Side-chain replacements in an antibody Fv modeled against PTS sugar transporter subunit IIB

The target was PTS sugar transporter subunit IIB from unclassified Anaerolineae, possibly a single domain of the protein, with the sequence: MEIKTACGAGQGSSLVLRMWTEDVVKEMGIEARVESMDVSAARSAKCDLVLTSKALVEVVSSPNHETRWVTNYIDKVSIREQLEAFCDGHGISYKKKGE

The starting antibody Fv, numbered sequentially along each of its heavy and light chains, was: VH: EVQLVQSGAEVKKPGASVKVSCKASGYDFTGGLLYWVRQAPGQGLEWIGEIIPVINEKNFNEKFKSRATLTVDTSTSTAYLELSSLRSEDTAVYYCARYSNFKYWGQGTLVTVSS VL: DIQMTQSPSSLSASVGDRVTITCKASQNINLLLAWFQQKPGKAPKGLIRSASTLLSGVPSRFSGSGSGTDFTLTISSLQPEDFATYYCQQHSSFPYTFGQGTKVEIK

Computed backbone of the complex, before any changes:
Amino acid sequence: MEIKTACGAGQGSSLVLRMWTEDVVKEMGIEARVESMDVSAARSAKCDLVLTSKALVEVVSSPNHETRWVTNYIDKVSIREQLEAFCDGHGISYKKKGE
Amino acid sequence: EVQLVQSGAEVKKPGASVKVSCKASGYDFTGGLLYWVRQAPGQGLEWIGEIIPVINEKNFNEKFKSRATLTVDTSTSTAYLELSSLRSEDTAVYYCARYSNFKYWGQGTLVTVSS
Amino acid sequence: DIQMTQSPSSLSASVGDRVTITCKASQNINLLLAWFQQKPGKAPKGLIRSASTLLSGVPSRFSGSGSGTDFTLTISSLQPEDFATYYCQQHSSFPYTFGQGTKVEIK
């Protein structure tokens, strides 16, 4: 699956969210490509999921992808909750916390 | 209730600048995005550009990029469009709008450029 | 720039008529199209986003369809308040261009 991260300048970069999201994807044992991208590019991106912030969710939402937002870019719990919800909605199996 | 209230009509001479304000209320101004559109008398709609307040990111129609400045003041929940080097063809009603919801537009600001 | 071409540029219709307006994009914009209504002296009002999603408070007689390059706005039974100019706008790439408009007039 294809996951894009888009964040605001005040939160550092989409790189930080990308790195944490990659960690969570590995811990969940799911096959995904995670890339960071600019907010403007995320609006038209064709992918499975865009992860963003609450402030940007309306900006990046599009029929070209599912959009979810996290409360904290450095909080793996927030990221995992959104990835679990996405996987559950699409019938994708994953490893539970603590394996 | 979401509202976008714009500044009043302006009359300018060619070569001058104009600054139109758009005051937002009823939502978190730092969330979402505002864009600007203009309409010359009897003509269609033309997209000028946009600003994303939380990251201060701006995107422009290249036609306006050299003359247009988009800013925000988050303490007053106000967005601004400044257009410099005005010409008679810049005579138009200028609108601000909230991007993702398109339901909310400012009332428009008529800018008349004449000698 | 993506060119948006509306057809017709104007039409005359009676209350109760079914009205169809088309919008053609010069390249694939997927579903990234919005429809607007504008009455004289008023700001535009959004009707539809993402080609077919009706905005809240918009009457159900309005509907949108299409994808890719060809899009349609339909008013199933025209009402007196629907006499206005209608615009499409693409949100696929900058600049976010509008169609030239379609004026719906009373017959």
């Amino acid at each position: 699956m294809e996951i894009k991260t888009a964040c605001g300048a005040g939160q550092g970069s989409s790189l930080v969210l990308r790195m944490w999201t990659e960690d969570v994807v590995k811990e969940m044992g799911i096959e995904a490509r995670v890339e960071s991208m600019d907010v403007s590019a995320a609006r038209s991106a064709k992918c499975d999921l865009v992860l963003t912030s609450k402030a940007l969710v309306e900006v990046v939402s599009s029929p070209n992808h599912e959009t979810r937002w996290v409360t904290n870019y450095i909080d793996k719990v927030s990221i995992r909750e959104q990835l679990e919800a996405f996987c559950d909605g699409h019938g994708i199996s994953y490893k539970k916390k603590g394996e | 209730e979401v509202q976008l209230v714009q500044s009043g009509a302006e009359v300018k001479k060619p070569g001058a600048s104009v600054k139109v304000s758009c005051k937002a209320s009823g939502y978190d101004f730092t969330g979402g995005l505002l864009y600007w559109v203009r309409q010359a008398p009897g003509q269609g709609l033309e997209w000028i550009g946009e600003i994303i307040p939380v990251i201060n990111e701006k995107n422009f129609n290249e036609k306006f990029k050299s003359r247009a400045t988009l800013t925000v003041d988050t303490s007053t929940s106000t967005a601004y469009l400044e257009l410099s080097s005005l010409r008679s063809e810049d005579t138009a009603v200028y609108y601000c709008a909230r991007y993702s919801n398109f339901k909310y537009w400012g009332q428009g600001t008529l800018v008349t450029v004449s000698s | 720039d993506i060119q948006m071409t509306q057809s017709p540029s104007s039409l005359s219709a009676s209350v109760g008529d079914r009205v169809t307006i088309t919008c053609k994009a010069s390249q694939n914009i997927n579903l990234l199209l919005a429809w607007f209504q504008q009455k004289p002296g008023k700001a535009p009002k959004g009707l539809i986003r993402s080609a077919s999603t009706l905005l809240s408070g918009v009457p159900s007689r309005f509907s949108g369809s299409g994808s890719g390059t060809d899009f349609t706005l339909t008013i199933s039974s025209l009402q007196p308040e629907d006499f206005a100019t209608y615009y499409c706008q693409q949100h696929s790439s900058f600049p976010y261009t509008f169609g030239q408009g379609t004026k719906v007039e009373i017959k």

All structures and effects on binding described here were computed, and none has been tested by experiment.

Predicted binding after light Asn30→Asp was far better than that of the starting design. In CDR-L1, the asparagine had only grazed the target's loop residues Lys46 and Asn64. The aspartate formed a salt bridge with Lys46 and both hydrogen-bonded to Asn64 and rested against it. As the two side chains are nearly the same size, the gain probably came from placing a negative charge beside the lysine. The replacement was carried forward.

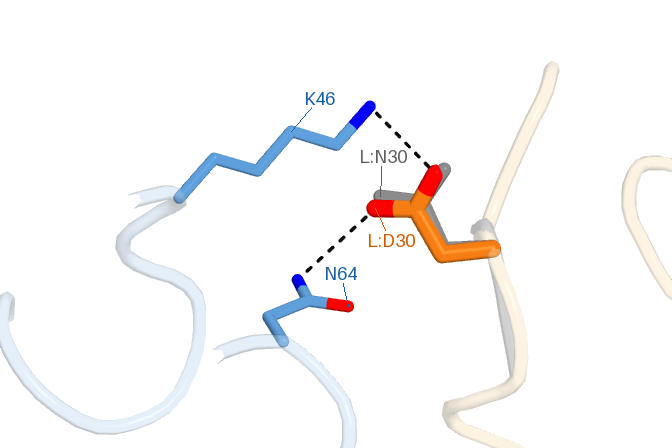
Light Asn30→Asp is shown beside target Lys46 and Asn64, with the old side chain in gray, the new one in orange and target residues in blue. The close-ups each come from a single predicted structure, whose polar contacts are dashed; the text follows the consensus of the predictions, so the two can differ.

By the model's reckoning, the light Phe94→Leu mutant was a weaker binder than the best design so far. The CDR-L3 phenylalanine had lain against target Ser40, whereas leucine made no lasting contact. Heavy Asn59 also lost its hydrogen bond to Ser40, and a new contact between light Tyr96 and target Arg43 did not compensate. The broad ring may have both covered the serine and steadied the bonding around it, so it was retained.

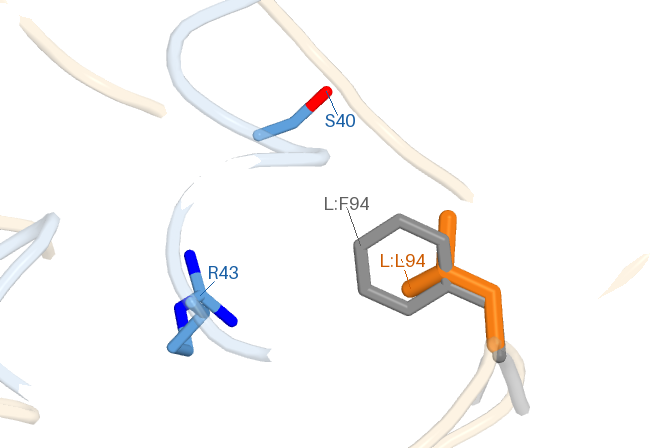
Light Phe94→Leu is shown with target Ser40 and Arg43.

The mutant bearing heavy Gly32→His was expected to hold the target less well than the best design so far. This CDR-H1 glycine had made a backbone-to-backbone hydrogen bond with target Ala55. Histidine lost that bond and leaned against target Glu58, while the salt bridge from heavy Arg98 to Glu58 disappeared. The close approach of the backbones seemed to leave little room for such a ring, and glycine stayed.

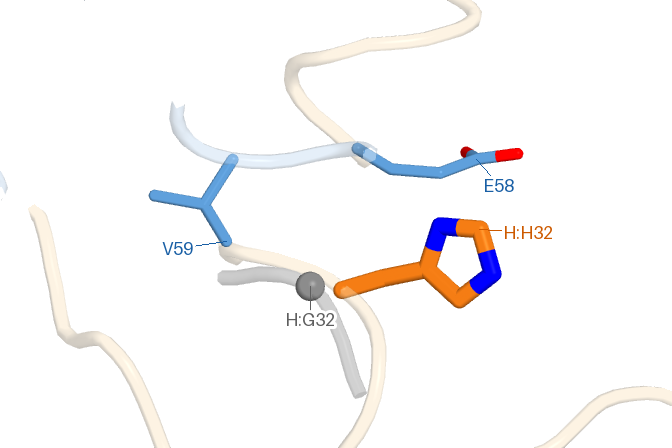
Heavy Gly32→His is shown with target Glu58 and Val59.

With heavy Asn59→Leu, modeled binding worsened. The CDR-H2 asparagine had hydrogen-bonded to target Ser40. Leucine, similar in size but without a polar group, kept no consistent contact, and nearby heavy Glu57 lost its own bond to the serine. This part of the target helix appeared to need polar partners, and the replacement was dropped.

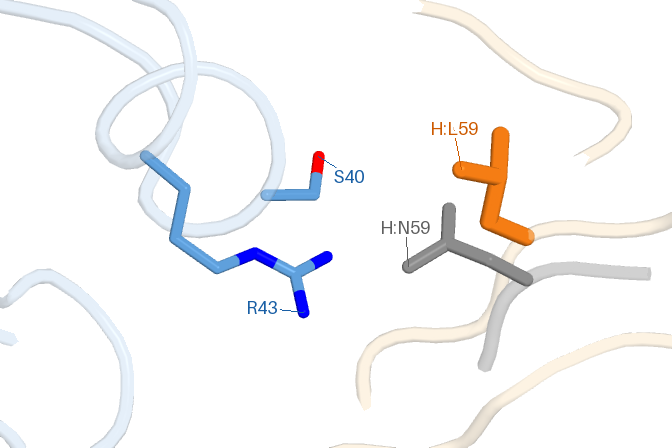
Heavy Asn59→Leu is shown with target Ser40 and Arg43.

Compared with the best design so far, heavy Leu33→Asp was predicted to bind far worse and was set aside. The CDR-H1 leucine had made a nonpolar contact with target Val59. The mutant could not be placed reliably on the target, so its contacts were unknown. One plausible explanation was the cost of burying a carboxylate beside the valine, close to the like charge of target Glu58.

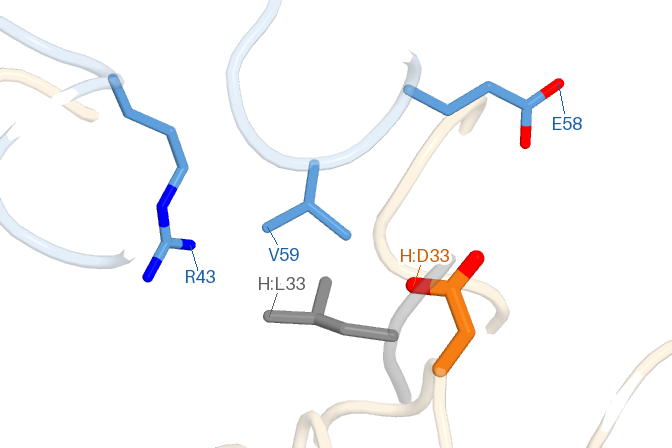
Heavy Leu33→Asp is shown laid onto the earlier design's pose, with target Arg43, Glu58 and Val59.

Heavy Leu33→Trp + heavy Ser100→Leu + light Ser92→Trp sharply lowered the computed affinity, and none of the three was kept. Previously, heavy Leu33 had met target Val59, heavy Ser100 in CDR-H3 had nestled against target Glu58 and hydrogen-bonded to it, and light Ser92 in CDR-L3 had brushed target Ser44. No dependable arrangement emerged for the mutant. The added bulk or the loss of the hydroxyl facing Glu58 could have been responsible, but no single replacement could be blamed.

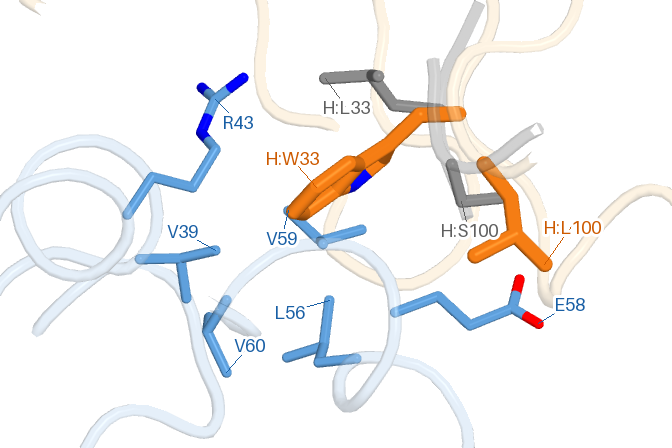
Heavy Leu33→Trp and heavy Ser100→Leu are shown laid onto the earlier design's pose, with target residues including Arg43, Glu58 and Val59.

Predicted binding after heavy Tyr99→Phe was worse than that of the best design so far. The CDR-H3 tyrosine had lain against target Arg43, but phenylalanine only skimmed Arg43 and Val59. Light Tyr96 came into contact with the arginine without making up the difference. The hydroxyl was the only group removed, so it may have helped seat the ring in the polar surroundings of the arginine. Tyrosine was retained.

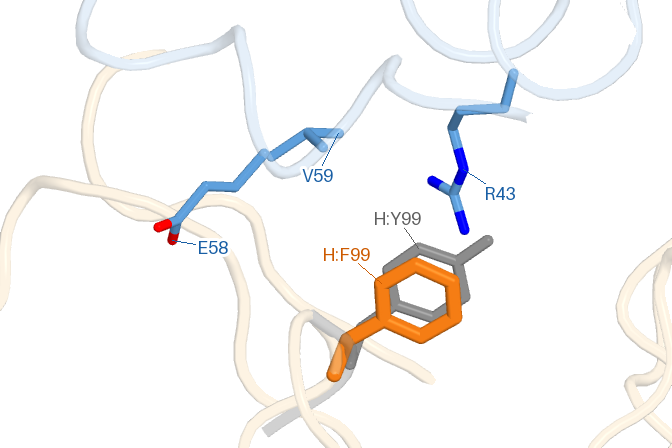
Heavy Tyr99→Phe is shown with target Arg43, Glu58 and Val59.

In the model, the heavy Gly31→His mutant was a stronger binder than the best design so far. The CDR-H1 glycine had scarcely reached target Ala55, whereas histidine settled against both Lys54 and Ala55 on the target helix. Unlike the adjacent heavy position 32, this site apparently had space for a ring that could add contact without disturbing existing bonds. The replacement was carried forward alongside light Asp30.

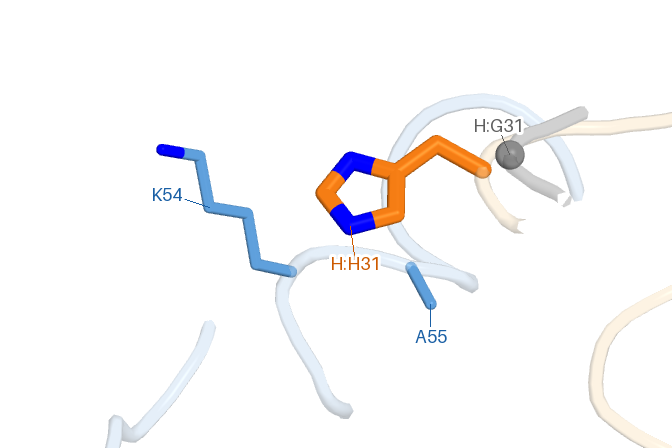
Heavy Gly31→His is shown with target Lys54 and Ala55.

The mutant bearing heavy Leu33→Ala was expected to bind about as well as the best design so far. Alanine exchanged the leucine's firm contact with target Val59 for glancing ones with Arg43 and Val59, and the bond from heavy Asn59 to target Ser40 was lost. The contacts did not explain why these losses cost so little. Together with the aspartate result, this suggested that avoiding a negative charge here mattered more than filling the space. With no clear gain, leucine remained in place.

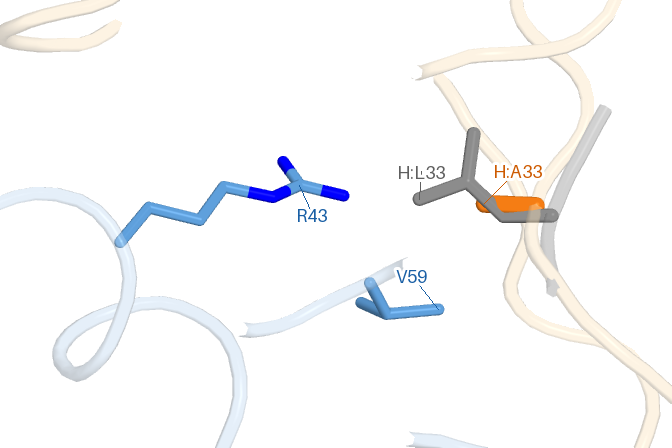
Heavy Leu33→Ala is shown with target Arg43 and Val59.

With heavy Arg98→Gly, modeled binding deteriorated greatly. The CDR-H3 arginine had formed a salt bridge with target Glu58, and without it the position of the antibody became uncertain. Loss of the charge pair was a likely cause, although glycine could also have loosened the base of the loop. The arginine was kept.

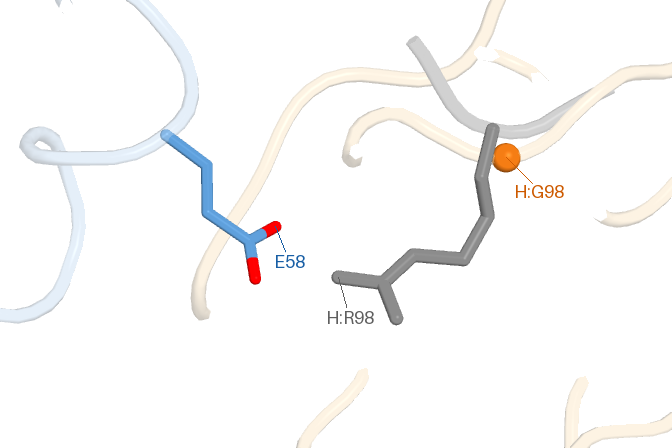
Heavy Arg98→Gly is shown laid onto the earlier design's pose, with target Glu58.

Relative to the best design so far, heavy Asn59→Arg was predicted to bind worse. Arginine preserved the hydrogen bond to target Ser40 and also pressed against that residue, but heavy Glu57 again lost its bond to the serine, as it had with leucine at this position. Polarity alone was therefore not enough. The compact amide, which was retained, probably suited the site because it could share the serine with its neighbor.

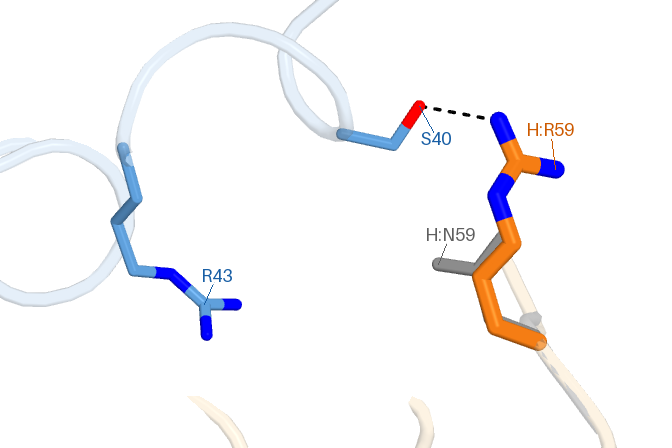
Heavy Asn59→Arg is shown with target Ser40 and Arg43.

Heavy Val54→Gly + light Leu31→Ile + light Phe94→Trp caused a large drop in computed affinity and was discarded. Heavy Val54 in CDR-H2 had covered target Ala55 and Leu56, light Leu31 in CDR-L1 had rested on target Pro63, and light Phe94 had met target Ser40. The model found no trustworthy placement for the mutant. Removing one nonpolar side chain, reshaping another and enlarging a third might each have spoiled the fit, and their effects could not be separated.

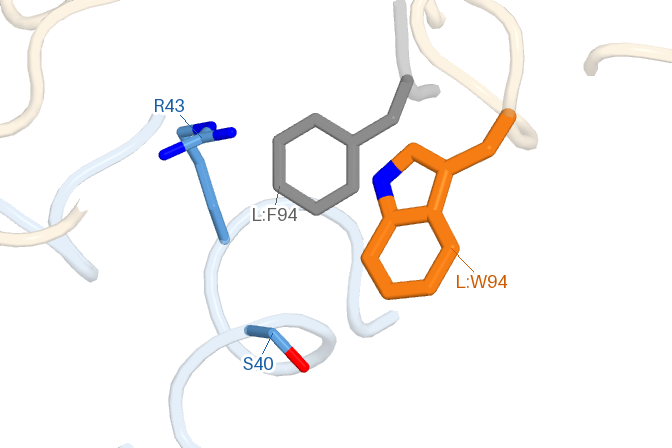
Light Phe94→Trp is shown with target Ser40 and Arg43.

Predicted binding after light Ser92→Asn was on par with that of the best design so far. Both serine and asparagine made only marginal contact with target Ser44, consistent with a peripheral site that accepted either small polar side chain. The replacement was not adopted on its own.

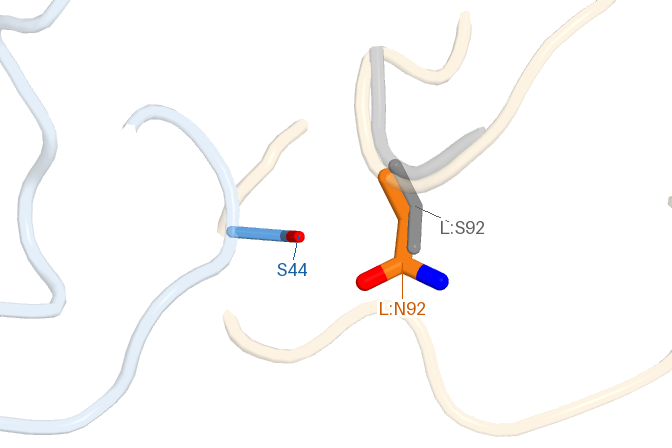
Light Ser92→Asn is shown with target Ser44.

By the model's estimate, the light Leu55→Val mutant was about as good a binder as the best design so far. Neither side chain at this CDR-L2 position made persistent contact with the target, which probably explained why shortening it mattered little. Leucine was left in place.

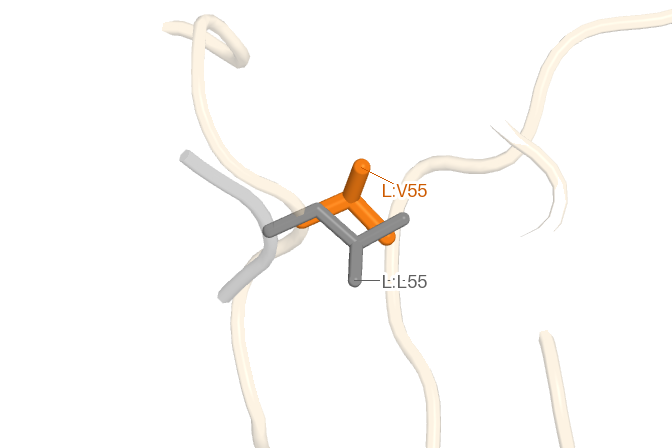
Light Leu55→Val is shown, with no target residue close enough to be drawn.

The mutant bearing heavy Leu33→Ala + heavy Glu57→Gln + light Ser92→Asn was expected to hold the target better than the best design so far, and all three replacements were kept. Heavy Ala33 again made lighter contact than leucine, grazing target Arg43 and Val59, and light Asn92 stayed at the fringe of target Ser44. In CDR-H2, heavy Gln57 hydrogen-bonded to target Ser40 just as the glutamate had, so the contacts of the replaced residues did not account for the gain. Removing a negative charge near target Asp38 may have helped, since the other two replacements had each made little difference alone. However, the glutamine was never tried separately, and the benefit could have depended on the combination.

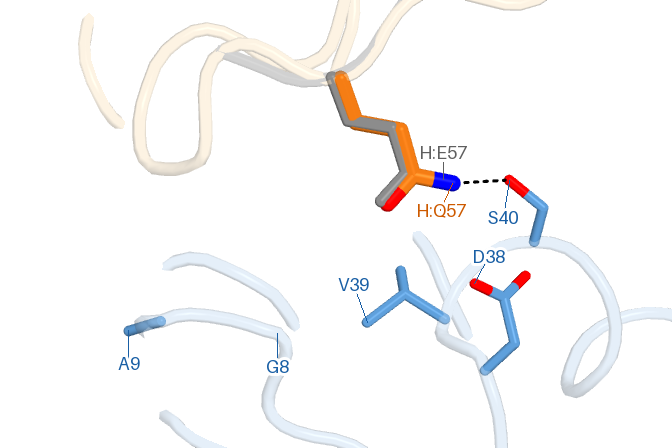
Heavy Glu57→Gln is shown with target Gly8, Ala9, Asp38, Val39 and Ser40.

The best design overall thus combined light Asn30→Asp + heavy Gly31→His + heavy Leu33→Ala + heavy Glu57→Gln + light Ser92→Asn. It was predicted to bind far better than the starting design, through a confidently modeled interface, and had the sequence: VH: EVQLVQSGAEVKKPGASVKVSCKASGYDFTHGALYWVRQAPGQGLEWIGEIIPVINQKNFNEKFKSRATLTVDTSTSTAYLELSSLRSEDTAVYYCARYSNFKYWGQGTLVTVSS VL: DIQMTQSPSSLSASVGDRVTITCKASQNIDLLLAWFQQKPGKAPKGLIRSASTLLSGVPSRFSGSGSGTDFTLTISSLQPEDFATYYCQQHNSFPYTFGQGTKVEIK

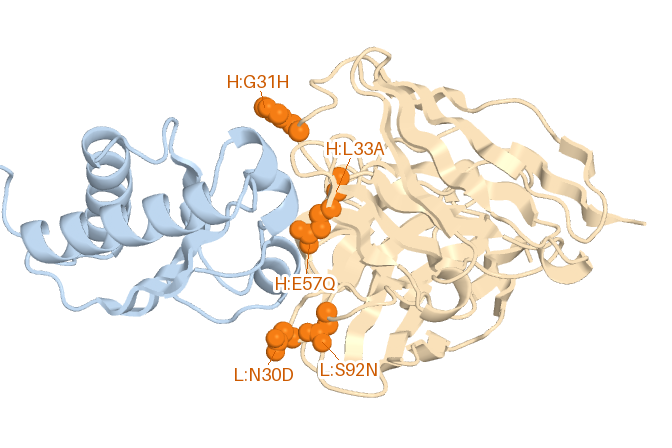
The whole final complex is shown with the target in pale blue, the antibody in pale orange and the side chains that differ from the start as orange spheres.

Taken together, the predictions favored opposite charges for the target's charged residues: light Asp30 for Lys46, and heavy Arg98 for Glu58, which also accepted a hydrogen bond from heavy Ser100. Target Arg43 was held by heavy Glu50, which was never varied, and by light Tyr96 and heavy Tyr99, the latter preferred with its hydroxyl. Target Ser40 was best served by the amides of heavy Gln57 and Asn59 and the ring of light Phe94. Along target Lys54 and Ala55, the models favored histidine at heavy position 31 and glycine at heavy position 32. Nonpolar contacts completed the interface, though none was tested singly, with heavy Ile52, Val54 and Ile55 meeting target Val59, Leu56 and Val39, respectively, and light Leu31 and Leu32 meeting target Pro63.

The predictions favored an uncharged, nonpolar side chain of small or moderate size at heavy position 33, and tolerated conservative changes at light positions 55 and 92. They argued against an acid beside target Val59, a bulky side chain at heavy position 32, removal of heavy Arg98, and replacements that broke up the hydrogen bonding around target Ser40.